The target is the MmcQ/YjbR family DNA-binding protein from Coprobacillus cateniformis.

Target sequence: MKTRQEIITYCLTYQNVYEDYPFSDTNWTCMRHHENHKIFAWIFERNGSIWVNVKGTKGWLDFFREKYKSVVPGYHLSKEHWNSIILDGTVDPKDIEIMIQESYDITLVKRKRK

Starting antibody Fv, with heavy (HC) and light (LC) chains each numbered sequentially: VH: EVQLVQSGAEVKKPGESLKISCRGSGYTSDIHQDGWVRQMPGKGLEWMGIIVPLISLIRYSPSFQGQVTISADKSINTAYLQWSSLKASDTAMYYCARGELSRSEELTRKEYWGQGTLVTVSS VL: DIQMTQSPSSLSASVGDRVTITCRASQSVYLSLNWYQQKPGKTPKLLIYAASYLYSGVPSRFSGSGSGTDFTLTISSLQPEDFATYYCQQSYGISSYSFGQGTKVEIK

Here is the predicted structure of the unmutated complex.
Amino acid sequence: MKTRQEIITYCLTYQNVYEDYPFSDTNWTCMRHHENHKIFAWIFERNGSIWVNVKGTKGWLDFFREKYKSVVPGYHLSKEHWNSIILDGTVDPKDIEIMIQESYDITLVKRKRK
Amino acid sequence: EVQLVQSGAEVKKPGESLKISCRGSGYTSDIHQDGWVRQMPGKGLEWMGIIVPLISLIRYSPSFQGQVTISADKSINTAYLQWSSLKASDTAMYYCARGELSRSEELTRKEYWGQGTLVTVSS
Amino acid sequence: DIQMTQSPSSLSASVGDRVTITCRASQSVYLSLNWYQQKPGKTPKLLIYAASYLYSGVPSRFSGSGSGTDFTLTISSLQPEDFATYYCQQSYGISSYSFGQGTKVEIK
């Protein structure tokens, strides 16, 4: 799982989701829930690789950053809530799916108002 | 109109292999998932697994992992369900279903079902 | 794996009755819940997707409600053609799309 189309198609398999381009720069694809319109994945090209930003809980964010050189703090996002997965072939596809699944799950939770 | 046409009914003996097919026709999206559903005689529907052919993604229900093989041939728009060694308990109706994977913000659903393939396994 | 439990297993009702079928998931599936109708000897038909959205061509007497773990299919005025078995199905995530055990609706 390395290409933009592979990740977008994988995300579309989660049902009741859609692909969006919130910026004029179409390099930035986001995957949103139909239910609440929240983003569960950002997909973009950087430095010759596809990157995927996923939301996670602190323990899992830290676990995957430690496990993989190619899992880093979220690019252009809160590093307390997001990781970037660099799709360079070094991250186990099962772990990519786990991280996307967690992001999908936690972005469906109704957020508390500040 | 999209149609899913399944292969014909099968009568088999225990221990024999079998591969059944589900072919799509009409205008269909390249981005779709094909699922297989079992219905044993007089029983309910059981989800067996899916394939997303474009990305070669295959997922099985835990009850069917290791029991069957799901595959596809994109060149002929066909999904397959296969047993290496049939058991009498595999006697059932088998349905295929296709869901289009929509990119659209508008929440819509396009889902199609095959007519079913009756598999009878008896000694 | 997410277990889906329907209630009742069967029911009998008269034409014109309001019929309610419930489905409970073993964990939250949010709005990822579908309802299917299957008539004897026929393929299943999708009725409701995303908990409450009516599939194209389905009569408006069918409606779905609920979220999380508890879901309801309602037939506002039962018709003779509604004699069938009804299934809920969760479609949360990718790894499993488990069905409920079914509810048989008999017309009396």

All structures here are models, and every effect on binding is a computed estimate that no experiment has tested.

## Variant 1

Once HC E105→F and LC Y92→W are introduced, the predicted interaction weakens. In CDR-H3, HC F105 keeps the glutamate's contacts with target Y18 and H34 and adds packing on H37. The likelier problem is CDR-L3, where LC Y92 rests on target Y104 and L108 and hydrogen-bonds to D105. The bulkier tryptophan, lacking that hydroxyl, finds no stable partner, and nearby LC I94 loses target Y10 and Y14. The starting design stays the parent.

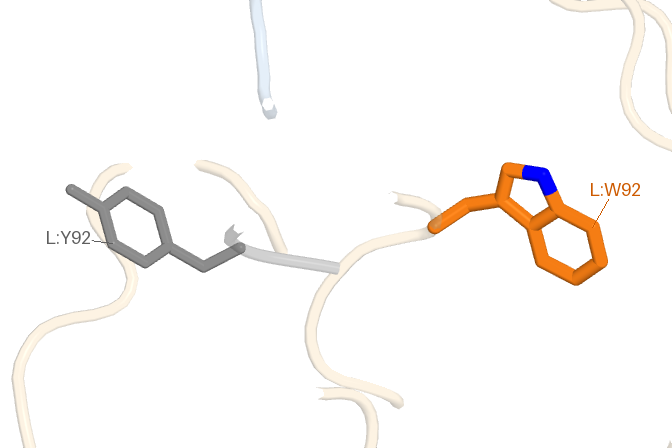
LC Y92→W, with the old binder overlaid on the new pose, old side chain gray, new orange, and no target residue (blue in later close-ups) near enough to draw. In every panel, a dashed line is a polar contact in that particular model; only those that persist from model to model count as bonds in the text.

## Variant 2

The variant with HC Q33→M and HC R109→K may well bind more tightly than the parent, by prediction. HC M33 in CDR-H1 only grazes target T13 and Q15, as the glutamine did. In CDR-H3, the lysine turns arginine's marginal contact with Q15 into a hydrogen bond, and elsewhere HC L57 gains packing on target T13. The bond is a plausible cause, though neither swap is tested alone. Both carry forward.

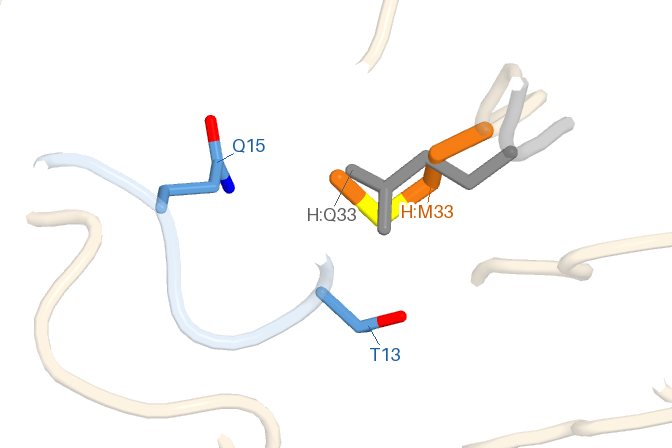
HC Q33→M beside target T13 and Q15.

## Variant 3

HC L57→A with LC G93→P, against the parent: weaker in the model. Alanine in CDR-H2 gives up the leucine's contact with target T13, while neighboring HC V52, L54 and I55 lose packing along the same target helix. Proline in CDR-L3 trades glycine's faint contacts for an equally faint one with target Q101. A few contacts appear elsewhere, but apparently cannot make up for the loosened helix packing.

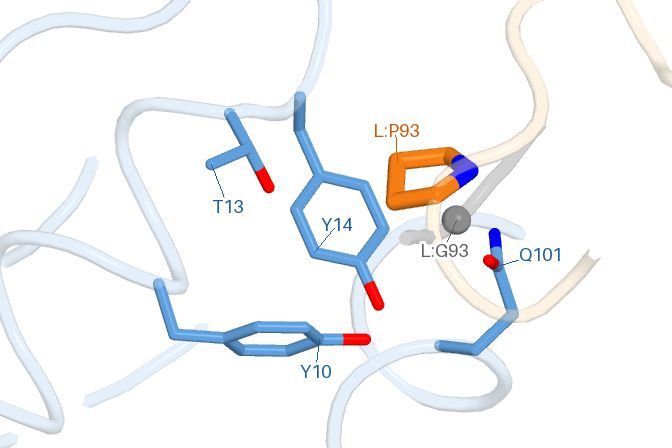
LC G93→P near target Y10, T13, Y14 and Q101, with the old binder overlaid on the new pose.

## Variant 4

Swapped into the parent, HC S104→I, LC I94→F and LC Y97→H sharply impair predicted binding. HC position 104 stays peripheral. LC I94 sits against target Y10, T13 and Y14, whereas phenylalanine only brushes Y10 and E97, suggesting a poor fit for the ring. LC H97 loses the tyrosine's light touch on target T13 and Q15, and HC V52 and L57 also come off T13.

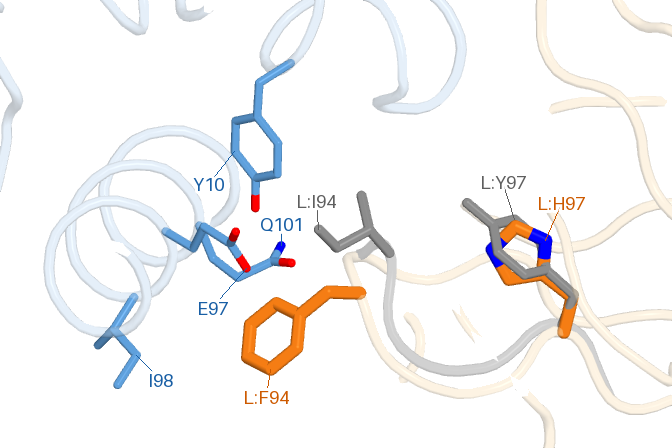
LC I94→F and LC Y97→H near target Y10, E97, I98 and Q101, with the old binder overlaid on the new pose.

## Variant 5

With HC L57→D and HC R103→L in place, the predicted interaction weakens greatly. The parent's HC R103 hydrogen-bonds to target Q5 and holds the strand residue E19 through packing, a salt bridge and a backbone-to-backbone bond. Leucine cannot pair with that charge, and aspartate puts a charge where HC L57 lay against target T13. Either could be costly, but the model cannot place this variant reliably, so its contacts are unknown.

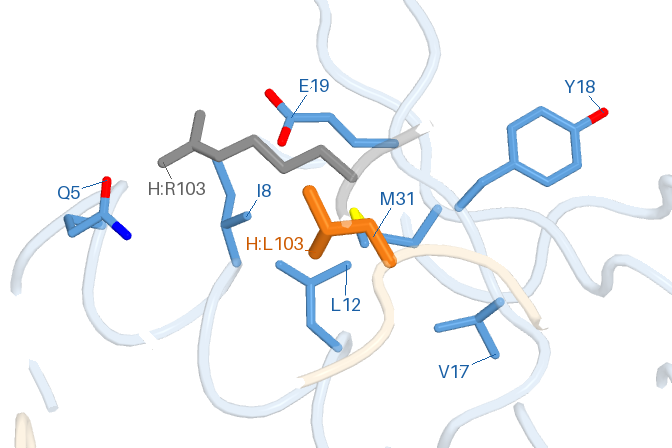
HC R103→L overlaid on the parent's pose, among target Q5, I8, L12, V17, Y18, E19 and M31.

## Variant 6

Carrying HC E105→R and LC S91→D, this variant is expected to bind more tightly than the parent. Despite the reversed charge, HC R105 keeps the same packing on target Y18 and backbone bond to H34. In CDR-L3, LC D91 settles against target Q15, which serine hardly reached. HC L107 gains target N16 and HC L57 shifts from T13 to Y10, although LC I94 loses some packing. Closer contact with the Q15–N16 loop may explain the gain. This becomes the parent.

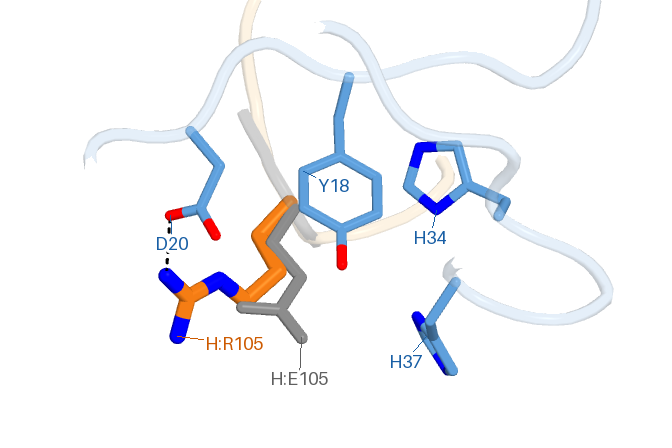
HC E105→R with target Y18, D20, H34 and H37.

## Variant 7

HC R59→K plus HC L101→G, compared with the parent: predicted to be weaker. The lysine in CDR-H2 preserves the salt bridge to target E97. Glycine in CDR-H3 removes the leucine's packing on target T13, and HC R103 loses its backbone bond to E19. Glycine's missing side chain and extra flexibility seem the likelier cause.

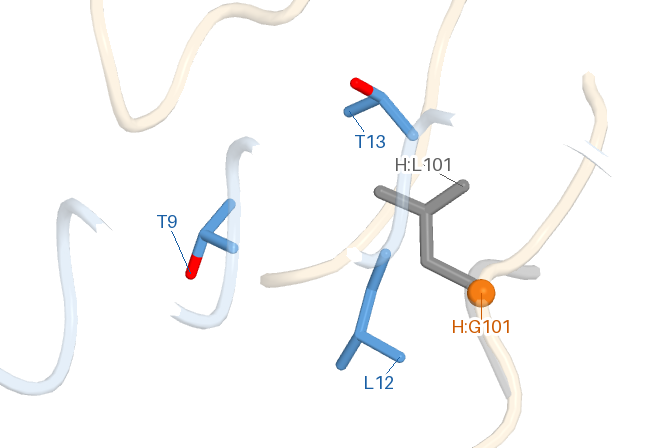
HC L101→G facing target T9, L12 and T13.

## Variant 8

Putting HC R103→A, HC L107→A and LC Y92→S into the parent severely reduces modeled binding. HC A103 keeps the backbone bond to target E19 but neither the salt bridge nor the packing. HC A107 no longer reaches target N16 and H34, and LC S92 gives up target Y104, D105 and L108. With several patches stripped together, the loss cannot be apportioned.

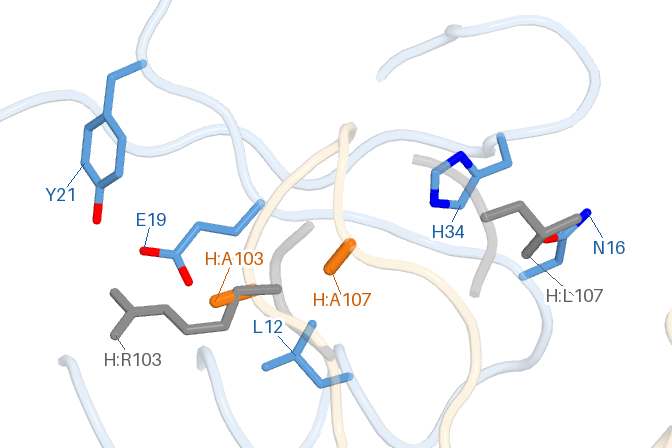
HC R103→A and HC L107→A with target L12, N16, E19, Y21 and H34.

## Variant 9

Once LC S32→T and LC A50→S are made, the predicted interaction stays about the same. Both original residues, in CDR-L1 and CDR-L2, just skim target N16. Threonine now packs against target Q15 and serine hydrogen-bonds to N16. These contacts bring no clear benefit, perhaps because the polar groups must give up water to form them. The parent is kept.

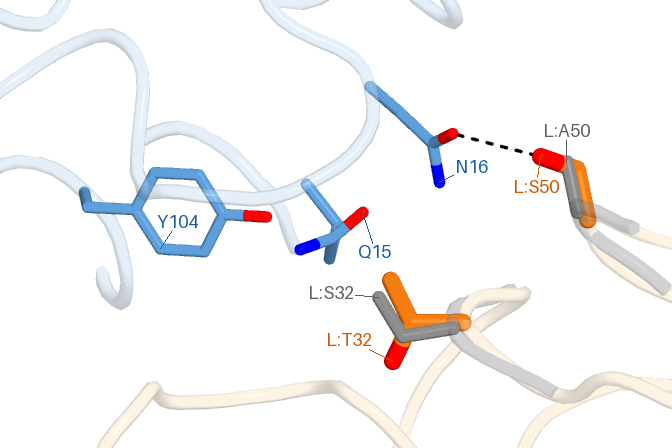
LC S32→T and LC A50→S near target Q15, N16 and Y104.

## Variant 10

The LC S32→L, LC Y97→Q variant may well bind far less tightly than the parent, according to the model. Leucine packs on target N16, but may be too bulky or greasy for a polar site that tolerated threonine. In this parent LC Y97 hydrogen-bonds to target Q15, and the shorter glutamine makes no lasting contact. Histidine also lost contact here, which suggests that the tyrosine's reach matters.

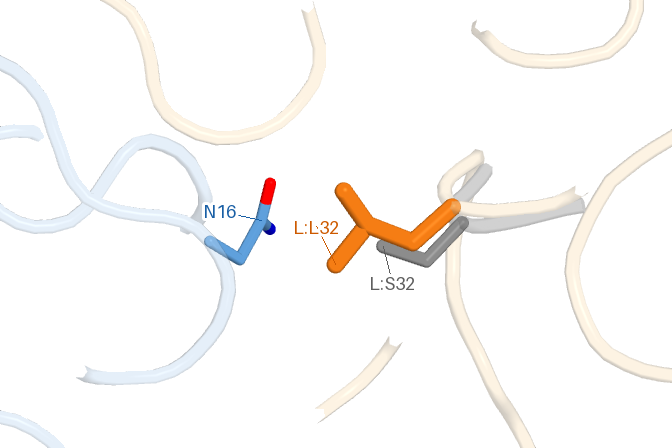
LC S32→L beside target N16, with the old binder overlaid on the new pose.

## Variant 11

HC R103→N with LC A50→Y, set against the parent: weaker by prediction. Asparagine keeps the backbone bond to target E19, adds a side-chain hydrogen bond to it and packs on L12, while LC Y50 gains packing on target N16. A neutral bond may be a poor substitute for arginine's salt bridge, though the large tyrosine could also contribute.

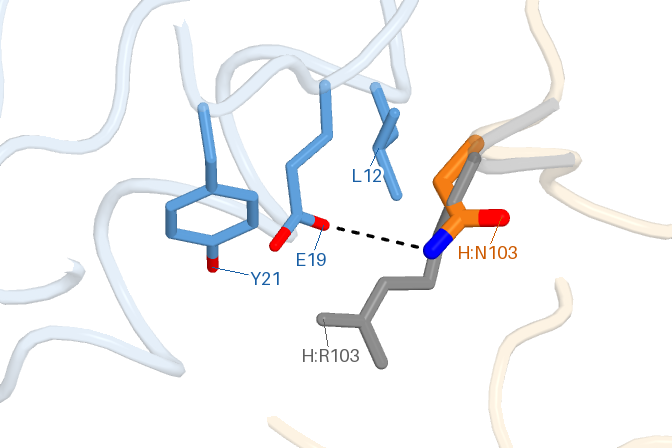
HC R103→N with target L12, E19 and Y21.

## Variant 12

Swapped in together, HC R103→I, HC L107→I and LC Y97→F lower predicted binding. HC I103 packs on target Y18 and retains the backbone bond to E19, but the salt bridge is gone. HC I107 only grazes target H34, and HC R105 trades its backbone bond to H34 for contacts with H37. LC F97, lacking the hydroxyl, cannot hydrogen-bond to target Q15. The lost polar contacts plausibly outweigh the added packing.

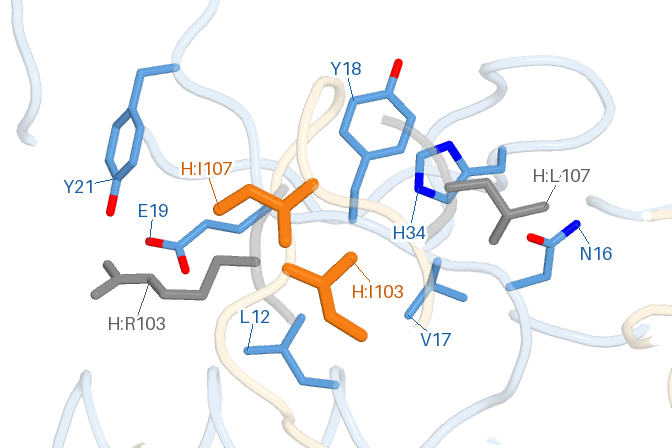
HC R103→I and HC L107→I with target L12, N16, V17, Y18, E19, Y21 and H34.

## Variant 13

After HC I31→P and HC E106→K, the modeled interaction is essentially unchanged. Proline in CDR-H1 rests more fully on target T9 than isoleucine did, while HC L107 loses target N16. HC position 106 scarcely meets target H34 with either charge. Both sites look peripheral, and neither swap is kept.

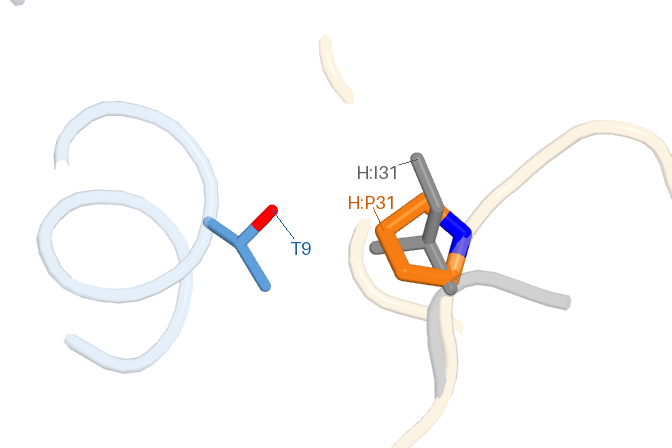
HC I31→P against target T9.

## Variant 14

With HC I55→L and HC L101→N, the variant is predicted to bind less tightly than the parent. HC L55 keeps target T9 and Y10 but loses E6. HC N101 exchanges packing on target T13 for a hydrogen bond to the L12 backbone, and HC R103 stops packing on E19. As with glycine, removing HC L101 coincides with a disturbed E19 contact, so the leucine may help position CDR-H3.

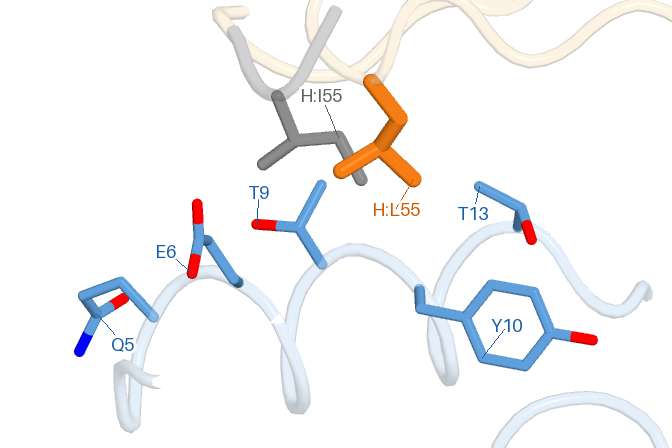
HC I55→L along target Q5, E6, T9, Y10 and T13.

## Variant 15

HC L107→P, LC S52→D and LC G93→N, against the parent: stronger in the model. Proline keeps the packing on target H34, lets go of N16 and may stiffen CDR-H3. The light-chain swaps recruit positions that had no stable contact. LC D52 in CDR-L2 forms a salt bridge with target R111, and LC Y53 packs on that arginine. LC N93 hydrogen-bonds to target Q101, as LC Y92 now does too. These additions probably help, though no swap is isolated. All are kept.

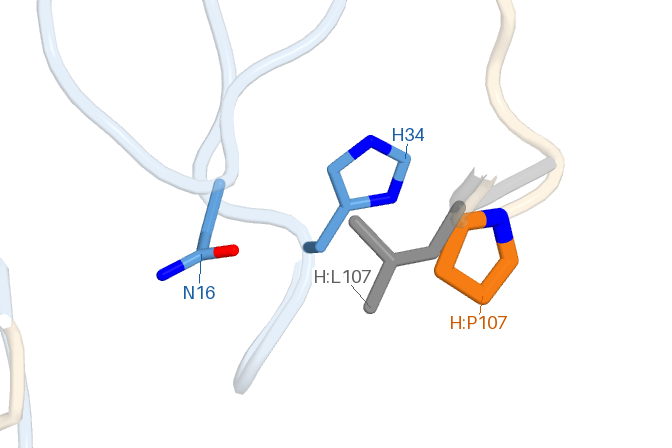
HC L107→P with target N16 and H34.

## The final design

Variant 15 is the best overall, with a confidently modeled interface and much stronger predicted binding than the start. It carries HC Q33→M, E105→R, L107→P and R109→K, and LC S52→D, S91→D and G93→N.

Final sequence: VH: EVQLVQSGAEVKKPGESLKISCRGSGYTSDIHMDGWVRQMPGKGLEWMGIIVPLISLIRYSPSFQGQVTISADKSINTAYLQWSSLKASDTAMYYCARGELSRSREPTKKEYWGQGTLVTVSS VL: DIQMTQSPSSLSASVGDRVTITCRASQSVYLSLNWYQQKPGKTPKLLIYAADYLYSGVPSRFSGSGSGTDFTLTISSLQPEDFATYYCQQDYNISSYSFGQGTKVEIK

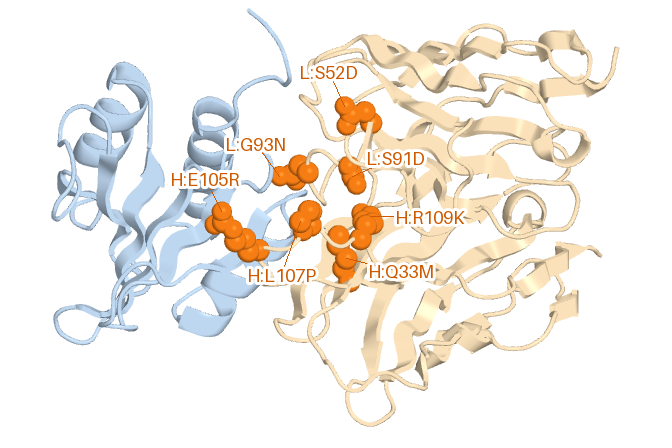
The final complex, with the target pale blue, the binder pale orange and side chains that differ from the start as orange spheres.

## What this target wants

Every variant combines swaps, so preferences at single positions are inferences. The predictions favor aliphatic side chains along the target helix running through Q5 to T13, supplied by HC L54, I55, L57 and L101 and LC I94. Around that patch they favor complementary charges: HC R103 at target E19, a basic residue at HC 59 for E97, and LC D52 at R111.

The target's polar surface suits well-placed polar partners, with LC Y97 and D91 at Q15 and LC Y92 and N93 around Q101 and D105. HC R105 and P107 cover target Y18 and H34, while LC Y30 rests on D105 and L108.

The models argue against neutral replacements for HC R103, small or polar residues at HC 57 and 101, and replacing the tyrosines at LC 92 and 97. Bulky residues at LC 32, 50 and 94 also appear only in variants predicted to bind less well. Extra contacts at the rim count for little when these central ones are lost.